# Antibody Fv mutants against an Actinomadura UspA domain-containing protein

Target sequence: MSARLLLAVEDSPAALAAARYAVELARTLHAGITAVAVVPNGALVATATATATATAGTFDVPNGDGPTHPPARTVLGHIERLAHLEEVRLQTVRRSGDVARRVLDEARRVGPDLIVLGRAENSASADRAVLAPWVTRVLESAHQPVLVVPAEWRPRGSRPARGPLGRPGS

Starting Fv, with heavy (HC) and light (LC) chains each numbered sequentially: VH: EVQLLESGGGLVQPGGSLRLSCAASGFTFSDVDMGWVRQAPGKGLEWVSSIYGYSGNTYYADSVKGRFTISRDNSKNTLYLQMNSLRAEDTAVYYCAKTDPYNPSRGFDYWGQGTLVTVSS VL: DIQMTQSPSSLSASVGDRVTITCRASQYVDNDVNWYQQKPGKAPKLLIYSASNLQSGVPSRFSGSGSGTDFTLTISSLQPEDFATYYCQQRYSDPKTFGQGTKVEIK

Computed backbone of the complex, before any changes:
Amino acid sequence: MSARLLLAVEDSPAALAAARYAVELARTLHAGITAVAVVPNGALVATATATATATAGTFDVPNGDGPTHPPARTVLGHIERLAHLEEVRLQTVRRSGDVARRVLDEARRVGPDLIVLGRAENSASADRAVLAPWVTRVLESAHQPVLVVPAEWRPRGSRPARGPLGRPGS
Amino acid sequence: EVQLLESGGGLVQPGGSLRLSCAASGFTFSDVDMGWVRQAPGKGLEWVSSIYGYSGNTYYADSVKGRFTISRDNSKNTLYLQMNSLRAEDTAVYYCAKTDPYNPSRGFDYWGQGTLVTVSS
Amino acid sequence: DIQMTQSPSSLSASVGDRVTITCRASQYVDNDVNWYQQKPGKAPKLLIYSASNLQSGVPSRFSGSGSGTDFTLTISSLQPEDFATYYCQQRYSDPKTFGQGTKVEIK
Repeated sequence: MSARLLLAVEDSPAALAAARYAVELARTLHAGITAVAVVPNGALVATATATATATAGTFDVPNGDGPTHPPARTVLGHIERLAHLEEVRLQTVRRSGDVARRVLDEARRVGPDLIVLGRAENSASADRAVLAPWVTRVLESAHQPVLVVPAEWRPRGSRPARGPLGRPGS
Repeated sequence: EVQLLESGGGLVQPGGSLRLSCAASGFTFSDVDMGWVRQAPGKGLEWVSSIYGYSGNTYYADSVKGRFTISRDNSKNTLYLQMNSLRAEDTAVYYCAKTDPYNPSRGFDYWGQGTLVTVSS
Repeated sequence: DIQMTQSPSSLSASVGDRVTITCRASQYVDNDVNWYQQKPGKAPKLLIYSASNLQSGVPSRFSGSGSGTDFTLTISSLQPEDFATYYCQQRYSDPKTFGQGTKVEIK
């Protein structure tokens, strides 16, 4: 059984950094990724398309049956594109409700070797970096190792080379 | 087209054993969480056991824990329920059910037609 | 274990009536409640998931609402084919328990 990472995807600046880190790590480990996208309660009920349409830096959880491909401008769209380019196996899972609870539920369901999440901050404190409460709750309750990626993180060289040359500039 | 077909039910004496099978088709079996739900004659639905597709983790109702074992064979697309130390209160129709691997919140979105287990002396 | 209590246990109604079935969880379950319909001699069929989302192929006269501990299934205009037993199920924690069922009979 190949190693598997669980990537938490929610609407924050840190989510994209976490996604990039997870893809890089999965490529190195030859691991697969399960990405769990969590939206607030009620988003799956809204069938009007205007507010559910994804924009850059946000994610969109389609309301419908079976597998769907998220718009390319969403965090999920970026993850899907990165995983495809890096030949990393990706499955996406959509949940609604409390972010911490759904991440922990998915960790129990999937049994990952590692949980990867962004260092989401509570925006109520302008002078201090304070972890979002859901991050703290995952850290307190997870039964797997948890890796927290700061929003500023960038891969070495900023443009990983993956083609036949295989050598990033360092 | 999704299909779930249960088999292996029948009449068994108390203390006996029985193995139920659920043959699956029309979806990628290995990725899908599966479960067994039973219904005693004239009674409501009771969740019995679940097995998660990715982790393989298993969970049981307290009423069957230690006596029943859920398992799967991905090479045969088949879910199993091994039932040991059967009791009269285990008499029920046993349904096999699957979840949606892309939206687990849908719970059991497809059910088989069930197989009857009768435990009687 | 989280107990799910449905009310009423049974009801009789006429075609065209609005029917409301309630389900109460013994503990907080967020919106993790599903509703199923079971017709005599048939397997259960998913109607509503996550409290309020209509499953594909289910007629729009069915709707669900609620969060936390109190949940409702509504049939806005009862049809003859809606004669069935209805079950709620919480999926918040294992064991994922069902309510005891509500039998709907057409007068």

All structures and binding effects described here are computed predictions, not measurements.

## HC Ser55→Asp and LC Tyr92→Leu

With HC Ser55→Asp and LC Tyr92→Leu, the mutant scores far below the starting design, which remains the baseline. HC Ser55 normally hydrogen-bonds to the backbone of target Arg109 and rests against Val110, while LC Tyr92 packs and hydrogen-bonds with target Arg101. The mutant cannot be placed reliably. Aspartate lacks serine's hydroxyl donor and leucine offers no polar group, so either could be responsible.

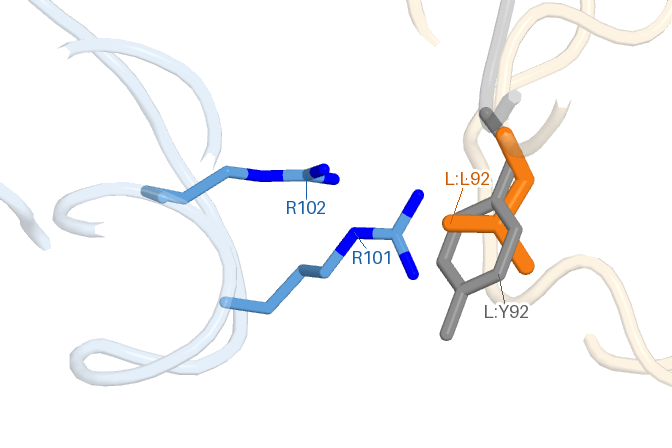
LC Tyr92→Leu overlaid on the baseline pose near target Arg101 and Arg102, with the old side chain gray, the new one orange and target residues blue. In every panel, a dashed line is a polar contact in that particular model; the description keeps to bonds found in a majority of the models.

## HC Tyr54→Gln and HC Tyr102→Asn

Pairing HC Tyr54→Gln with HC Tyr102→Asn gives a predicted gain, and both are carried forward. HC Gln54 preserves tyrosine's hydrogen bond to target Gln91 and its packing with Val110, and adds a backbone hydrogen bond to Arg4. HC Asn102 gives up contact with target Pro67 but keeps the main-chain bond to Arg94. Nearby, HC Pro104 now meets target Arg109. Smaller side chains may let the loops settle closer, though the two contributions are not separated here.

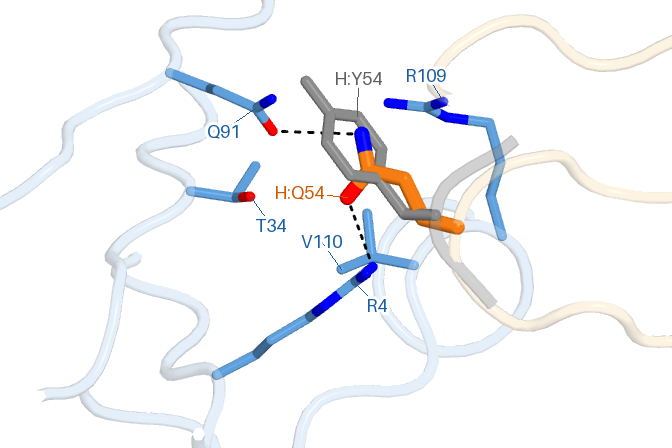
HC Tyr54→Gln with target Arg4, Gln91 and Val110.

## HC Gln54→Phe, LC Val33→Leu and LC Pro95→Val

The mutant combining HC Gln54→Phe, LC Val33→Leu and LC Pro95→Val scores above the baseline and replaces it. HC Phe54 trades glutamine's hydrogen bonds for packing against target Arg4, Gln91 and Val110. A ring plausibly suits the valine and the nonpolar stems of the other side chains. Neither LC position contacts the target consistently before or after, but indirect effects could share the credit.

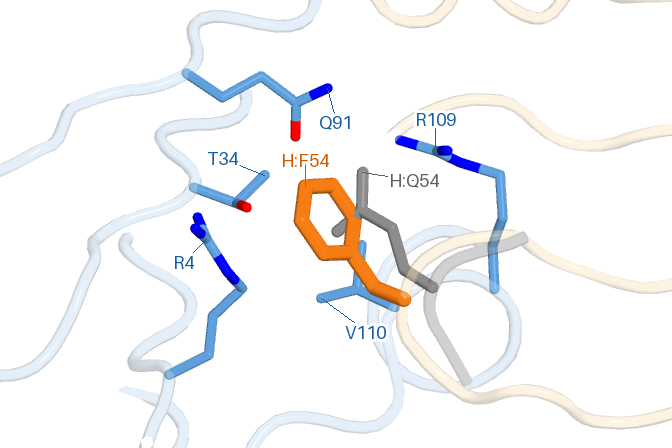
HC Gln54→Phe among target Arg4, Gln91 and Val110.

## HC Asp33→Ile, HC Asn102→Ile and LC Asp94→Glu

Together, HC Asp33→Ile, HC Asn102→Ile and LC Asp94→Glu bring a large predicted loss and are dropped. In the baseline, HC Asp33 forms a salt bridge with target Arg109, LC Asp94 forms one with target Arg108, and HC Asn102 now also hydrogen-bonds to the backbone of target Thr92. Isoleucine can supply neither charge nor a side-chain hydrogen bond, and glutamate moves the carboxylate outward. With no dependable binding geometry, the cause remains unresolved.

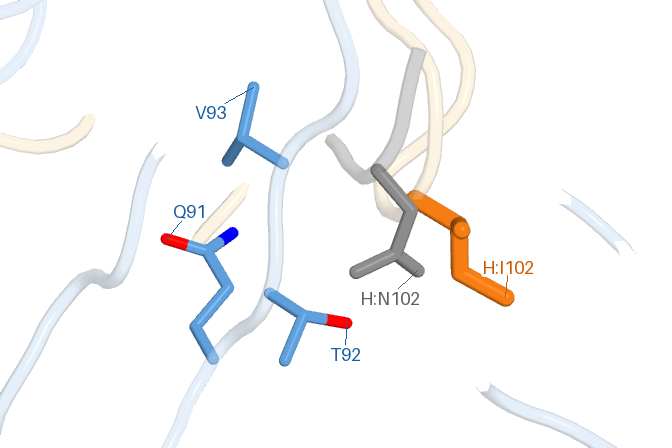
HC Asn102→Ile overlaid on the baseline pose beside target Gln91, Thr92 and Val93.

## HC Asp33→Ser, LC Asp30→Ala and LC Asp32→Glu

Introducing HC Asp33→Ser, LC Asp30→Ala and LC Asp32→Glu puts the mutant far below the baseline, which stands. All three aspartates form salt bridges, the HC one with target Arg109 and the LC pair with target Arg102. The mutant has no well-defined pose. Removing two negative charges and repositioning another probably weakens the match to this arginine-rich helix.

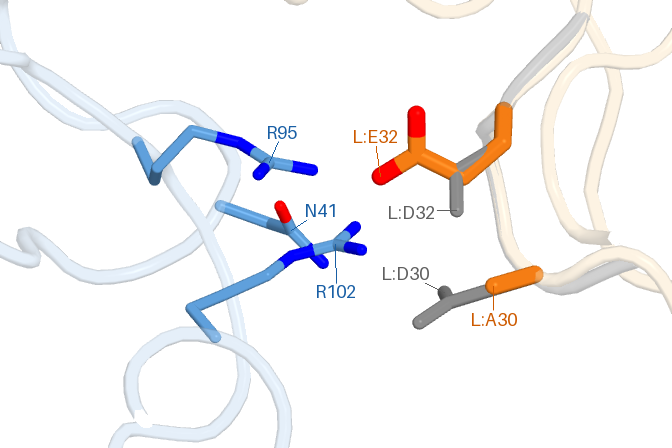
LC Asp30→Ala and LC Asp32→Glu overlaid on the baseline pose near target Asn41, Arg95 and Arg102.

## HC Asn57→Lys

HC Asn57→Lys scores about level with the baseline and is not retained. Both asparagine and lysine only graze target Arg108. The flexible lysine can presumably keep its charge in solvent, away from the arginine.

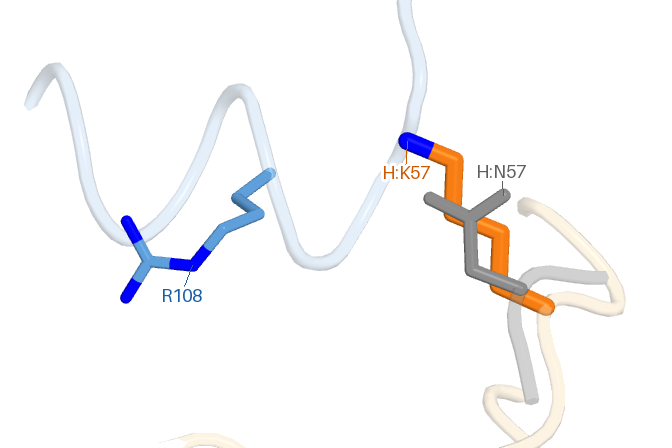
HC Asn57→Lys beside target Arg108.

## HC Asn103→Tyr and LC Tyr92→Gln

For HC Asn103→Tyr with LC Tyr92→Gln, the predicted loss is large, and neither is kept. HC Asn103 only brushes target Arg94, whereas LC Tyr92 packs and hydrogen-bonds with target Arg101. No reliable pose emerges. Both mutants that replace LC Tyr92 fare poorly, suggesting that its ring matters, although each carries another mutation.

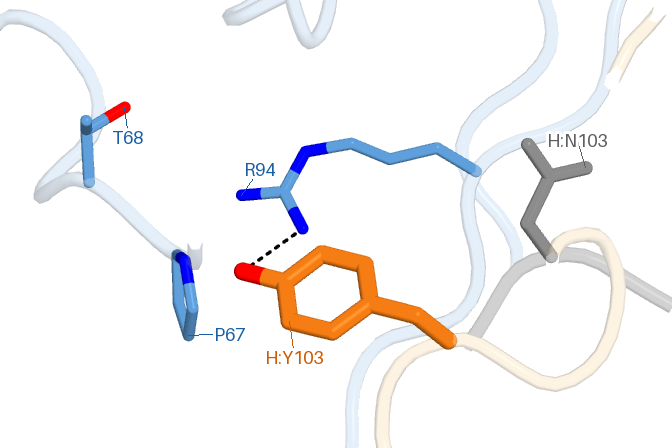
HC Asn103→Tyr near target Pro67, Thr68 and Arg94.

## HC Asp33→Phe, HC Tyr52→Arg and HC Phe54→Trp

A mutant carrying HC Asp33→Phe, HC Tyr52→Arg and HC Phe54→Trp scores far below the baseline and is discarded. Its placement is uncertain. It removes the salt-bridge partner of target Arg109 and puts a positive charge where HC Tyr52 lay against target Arg108 and Arg109. Repulsion is plausible, and tryptophan may also crowd target Arg4, Gln91 and Val110.

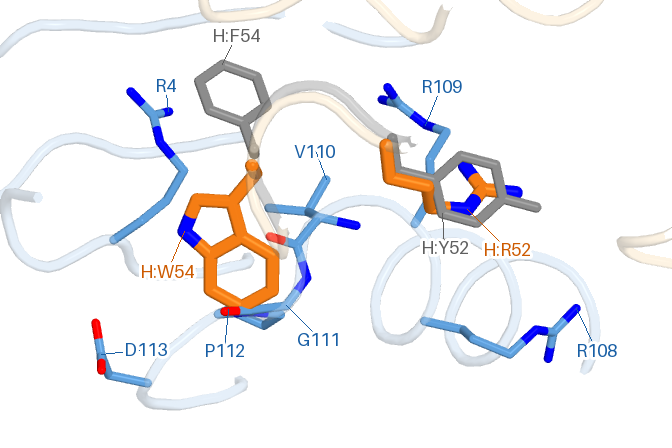
HC Phe54→Trp and HC Tyr52→Arg overlaid on the baseline pose near target Arg4, Arg108, Arg109 and Val110.

## LC Arg91→Glu

LC Arg91→Glu alone produces a large predicted loss, so arginine stays. LC Arg91 has no persistent target contact, yet the mutant lacks a credible pose. The contacts do not explain this; the arginine may support the antibody's own loops.

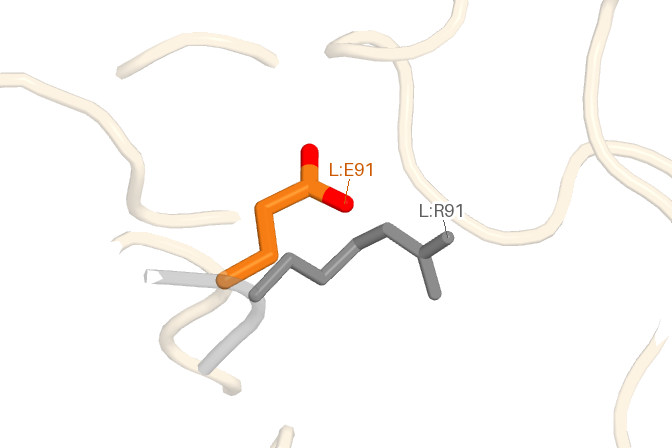
LC Arg91→Glu, with no target residue close enough to draw.

## HC Asn57→Glu and HC Asn102→Ile

Combining HC Asn57→Glu and HC Asn102→Ile leaves the mutant far below the baseline, and both are set aside. The model cannot position it with confidence. HC Asn57 is marginal to target Arg108 and tolerates lysine, so suspicion falls on HC Ile102, whose side chain cannot hydrogen-bond to target Thr92. A cost from glutamate is not excluded.

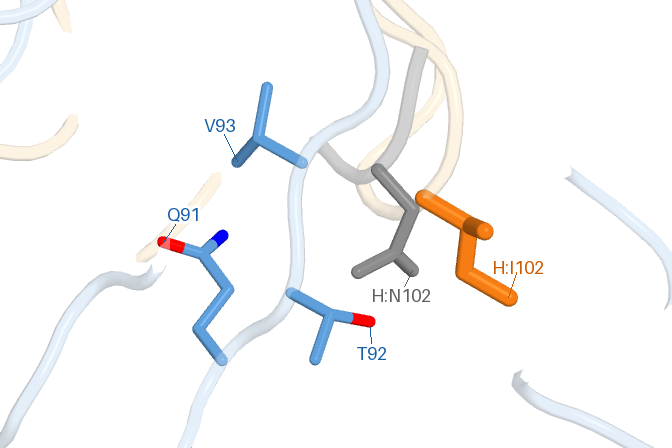
HC Asn102→Ile overlaid on the baseline pose with target Gln91, Thr92 and Val93.

## HC Asn102→Tyr

The reversion HC Asn102→Tyr causes a large predicted loss and is not adopted. Tyrosine keeps the main-chain bond to target Arg94 and packs against Gln91, but the hydrogen bond to Thr92 disappears and the pose shifts. This isolated comparison favors asparagine in the current background, probably because its compact amide fits against the target strand.

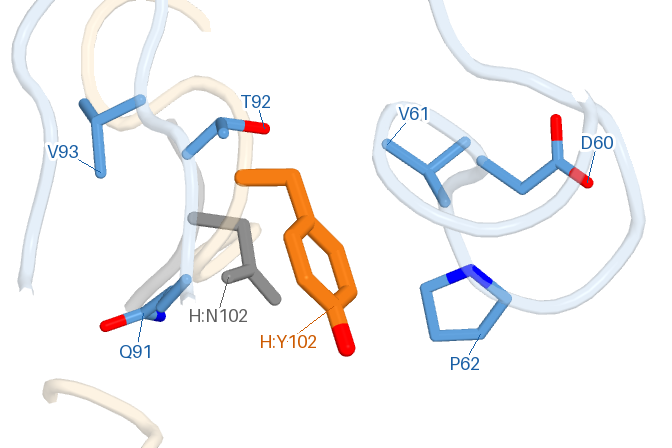
HC Asn102→Tyr beside target Gln91, Thr92 and Val93.

## HC Tyr52→Gln and HC Ser55→Asp

HC Tyr52→Gln plus HC Ser55→Asp scores far below the baseline, which is unchanged. HC Tyr52 covers target Arg108 and Arg109, and HC Ser55 hydrogen-bonds to the backbone of target Arg109 and Val110. No convincing pose is found. Losing the ring could hurt, as could placing a carboxylate near backbone carbonyls at the helix end.

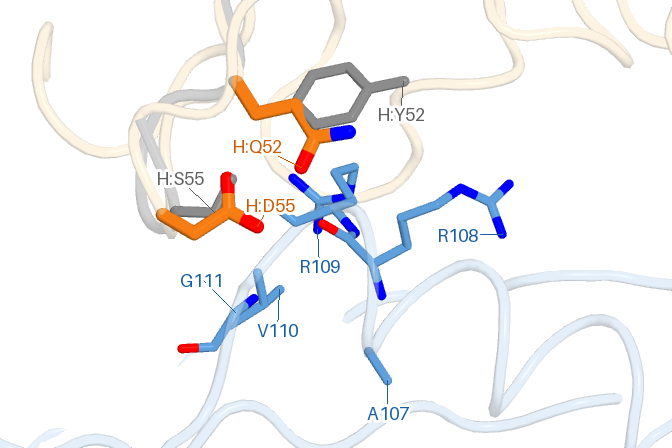
HC Ser55→Asp and HC Tyr52→Gln overlaid on the baseline pose near target Arg108, Arg109 and Val110.

## HC Gly53→Ala

A predicted gain follows HC Gly53→Ala, which joins the baseline. Neither residue makes a lasting target contact, so the contacts offer no explanation. Alanine restricts the backbone more than glycine and may steady the loop bearing HC Tyr52, Phe54 and Ser55.

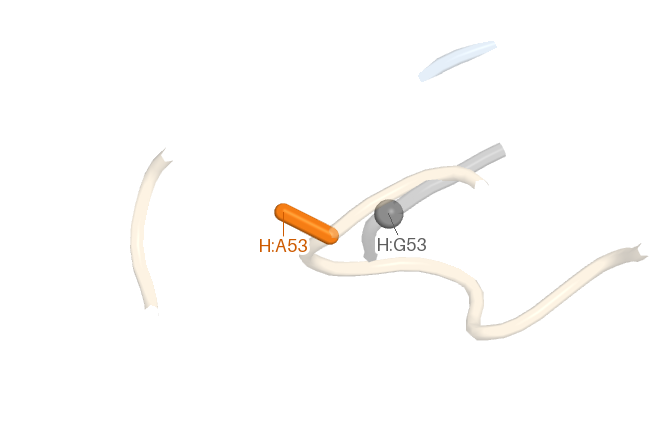
HC Gly53→Ala, with no target residue near enough to show.

## HC Asn102→Asp

With HC Asn102→Asp, the mutant scores below the baseline, and asparagine is retained. The main-chain bond to target Arg94 survives, but the bond to the Thr92 backbone is lost. Aspartate is similar in size yet lacks the amide NH₂, suggesting that this site needs a hydrogen-bond donor.

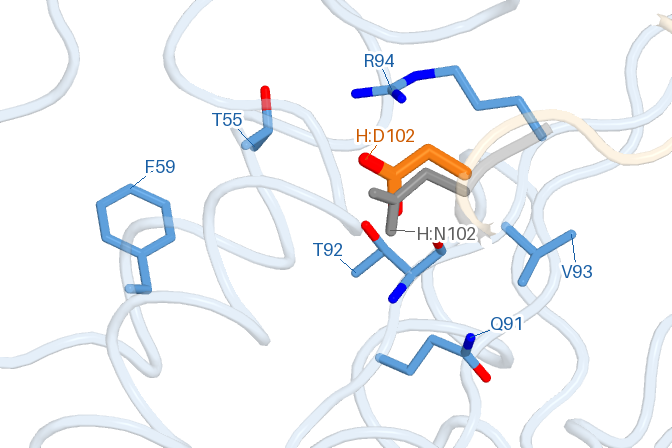
HC Asn102→Asp with target Gln91, Thr92, Val93 and Arg94.

## Final design and target preferences

The best design differs from the start by HC Gly53→Ala, HC Tyr54→Phe, HC Tyr102→Asn, LC Val33→Leu and LC Pro95→Val. It scores far above the starting Fv, with moderate confidence in the predicted interface.

Final sequence: VH: EVQLLESGGGLVQPGGSLRLSCAASGFTFSDVDMGWVRQAPGKGLEWVSSIYAFSGNTYYADSVKGRFTISRDNSKNTLYLQMNSLRAEDTAVYYCAKTDPNNPSRGFDYWGQGTLVTVSS VL: DIQMTQSPSSLSASVGDRVTITCRASQYVDNDLNWYQQKPGKAPKLLIYSASNLQSGVPSRFSGSGSGTDFTLTISSLQPEDFATYYCQQRYSDVKTFGQGTKVEIK

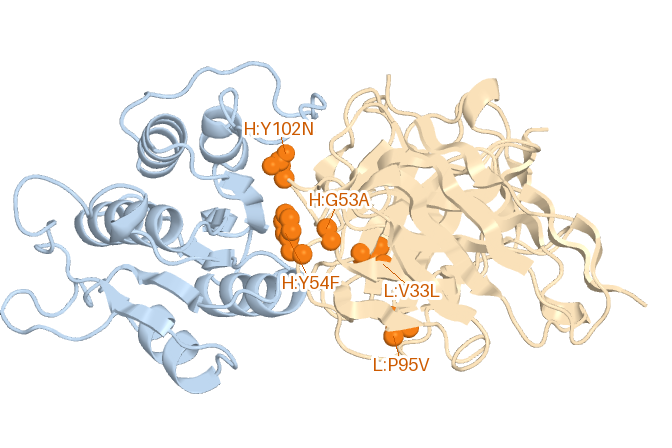
The final complex, with the target pale blue, the binder pale orange and side chains that differ from the start as orange spheres.

The predictions favor a binder that engages both the target's arginine-rich helix and the neighboring strand. On the helix, they favor acidic HC Asp33 opposite Arg109, LC Asp30 and Asp32 opposite Arg102, and polar LC Asn31 bonding to Arg102 and loop residue Asn41. Aromatic HC Tyr52 and LC Tyr92 lie against target Arg109 and Arg101, respectively. Small, polar HC Ser55 meets the helix end, and the ring of HC Phe54 covers target Arg4, Gln91 and Val110. Support for these choices comes from modelled contacts and combined mutations.

Along the strand, HC Pro101 makes a backbone hydrogen bond to target Gln91, and HC Pro104 packs against target Val93. The clearest preference is a compact amide at HC 102, where asparagine bonds to the backbone of target Thr92 and Arg94. Away from direct contact, the predictions favor alanine at HC 53 and arginine at LC 91. They argue against tyrosine or aspartate at HC 102, glutamate at LC 91 and, less directly, stripping away the acids and rings that face the target's arginines.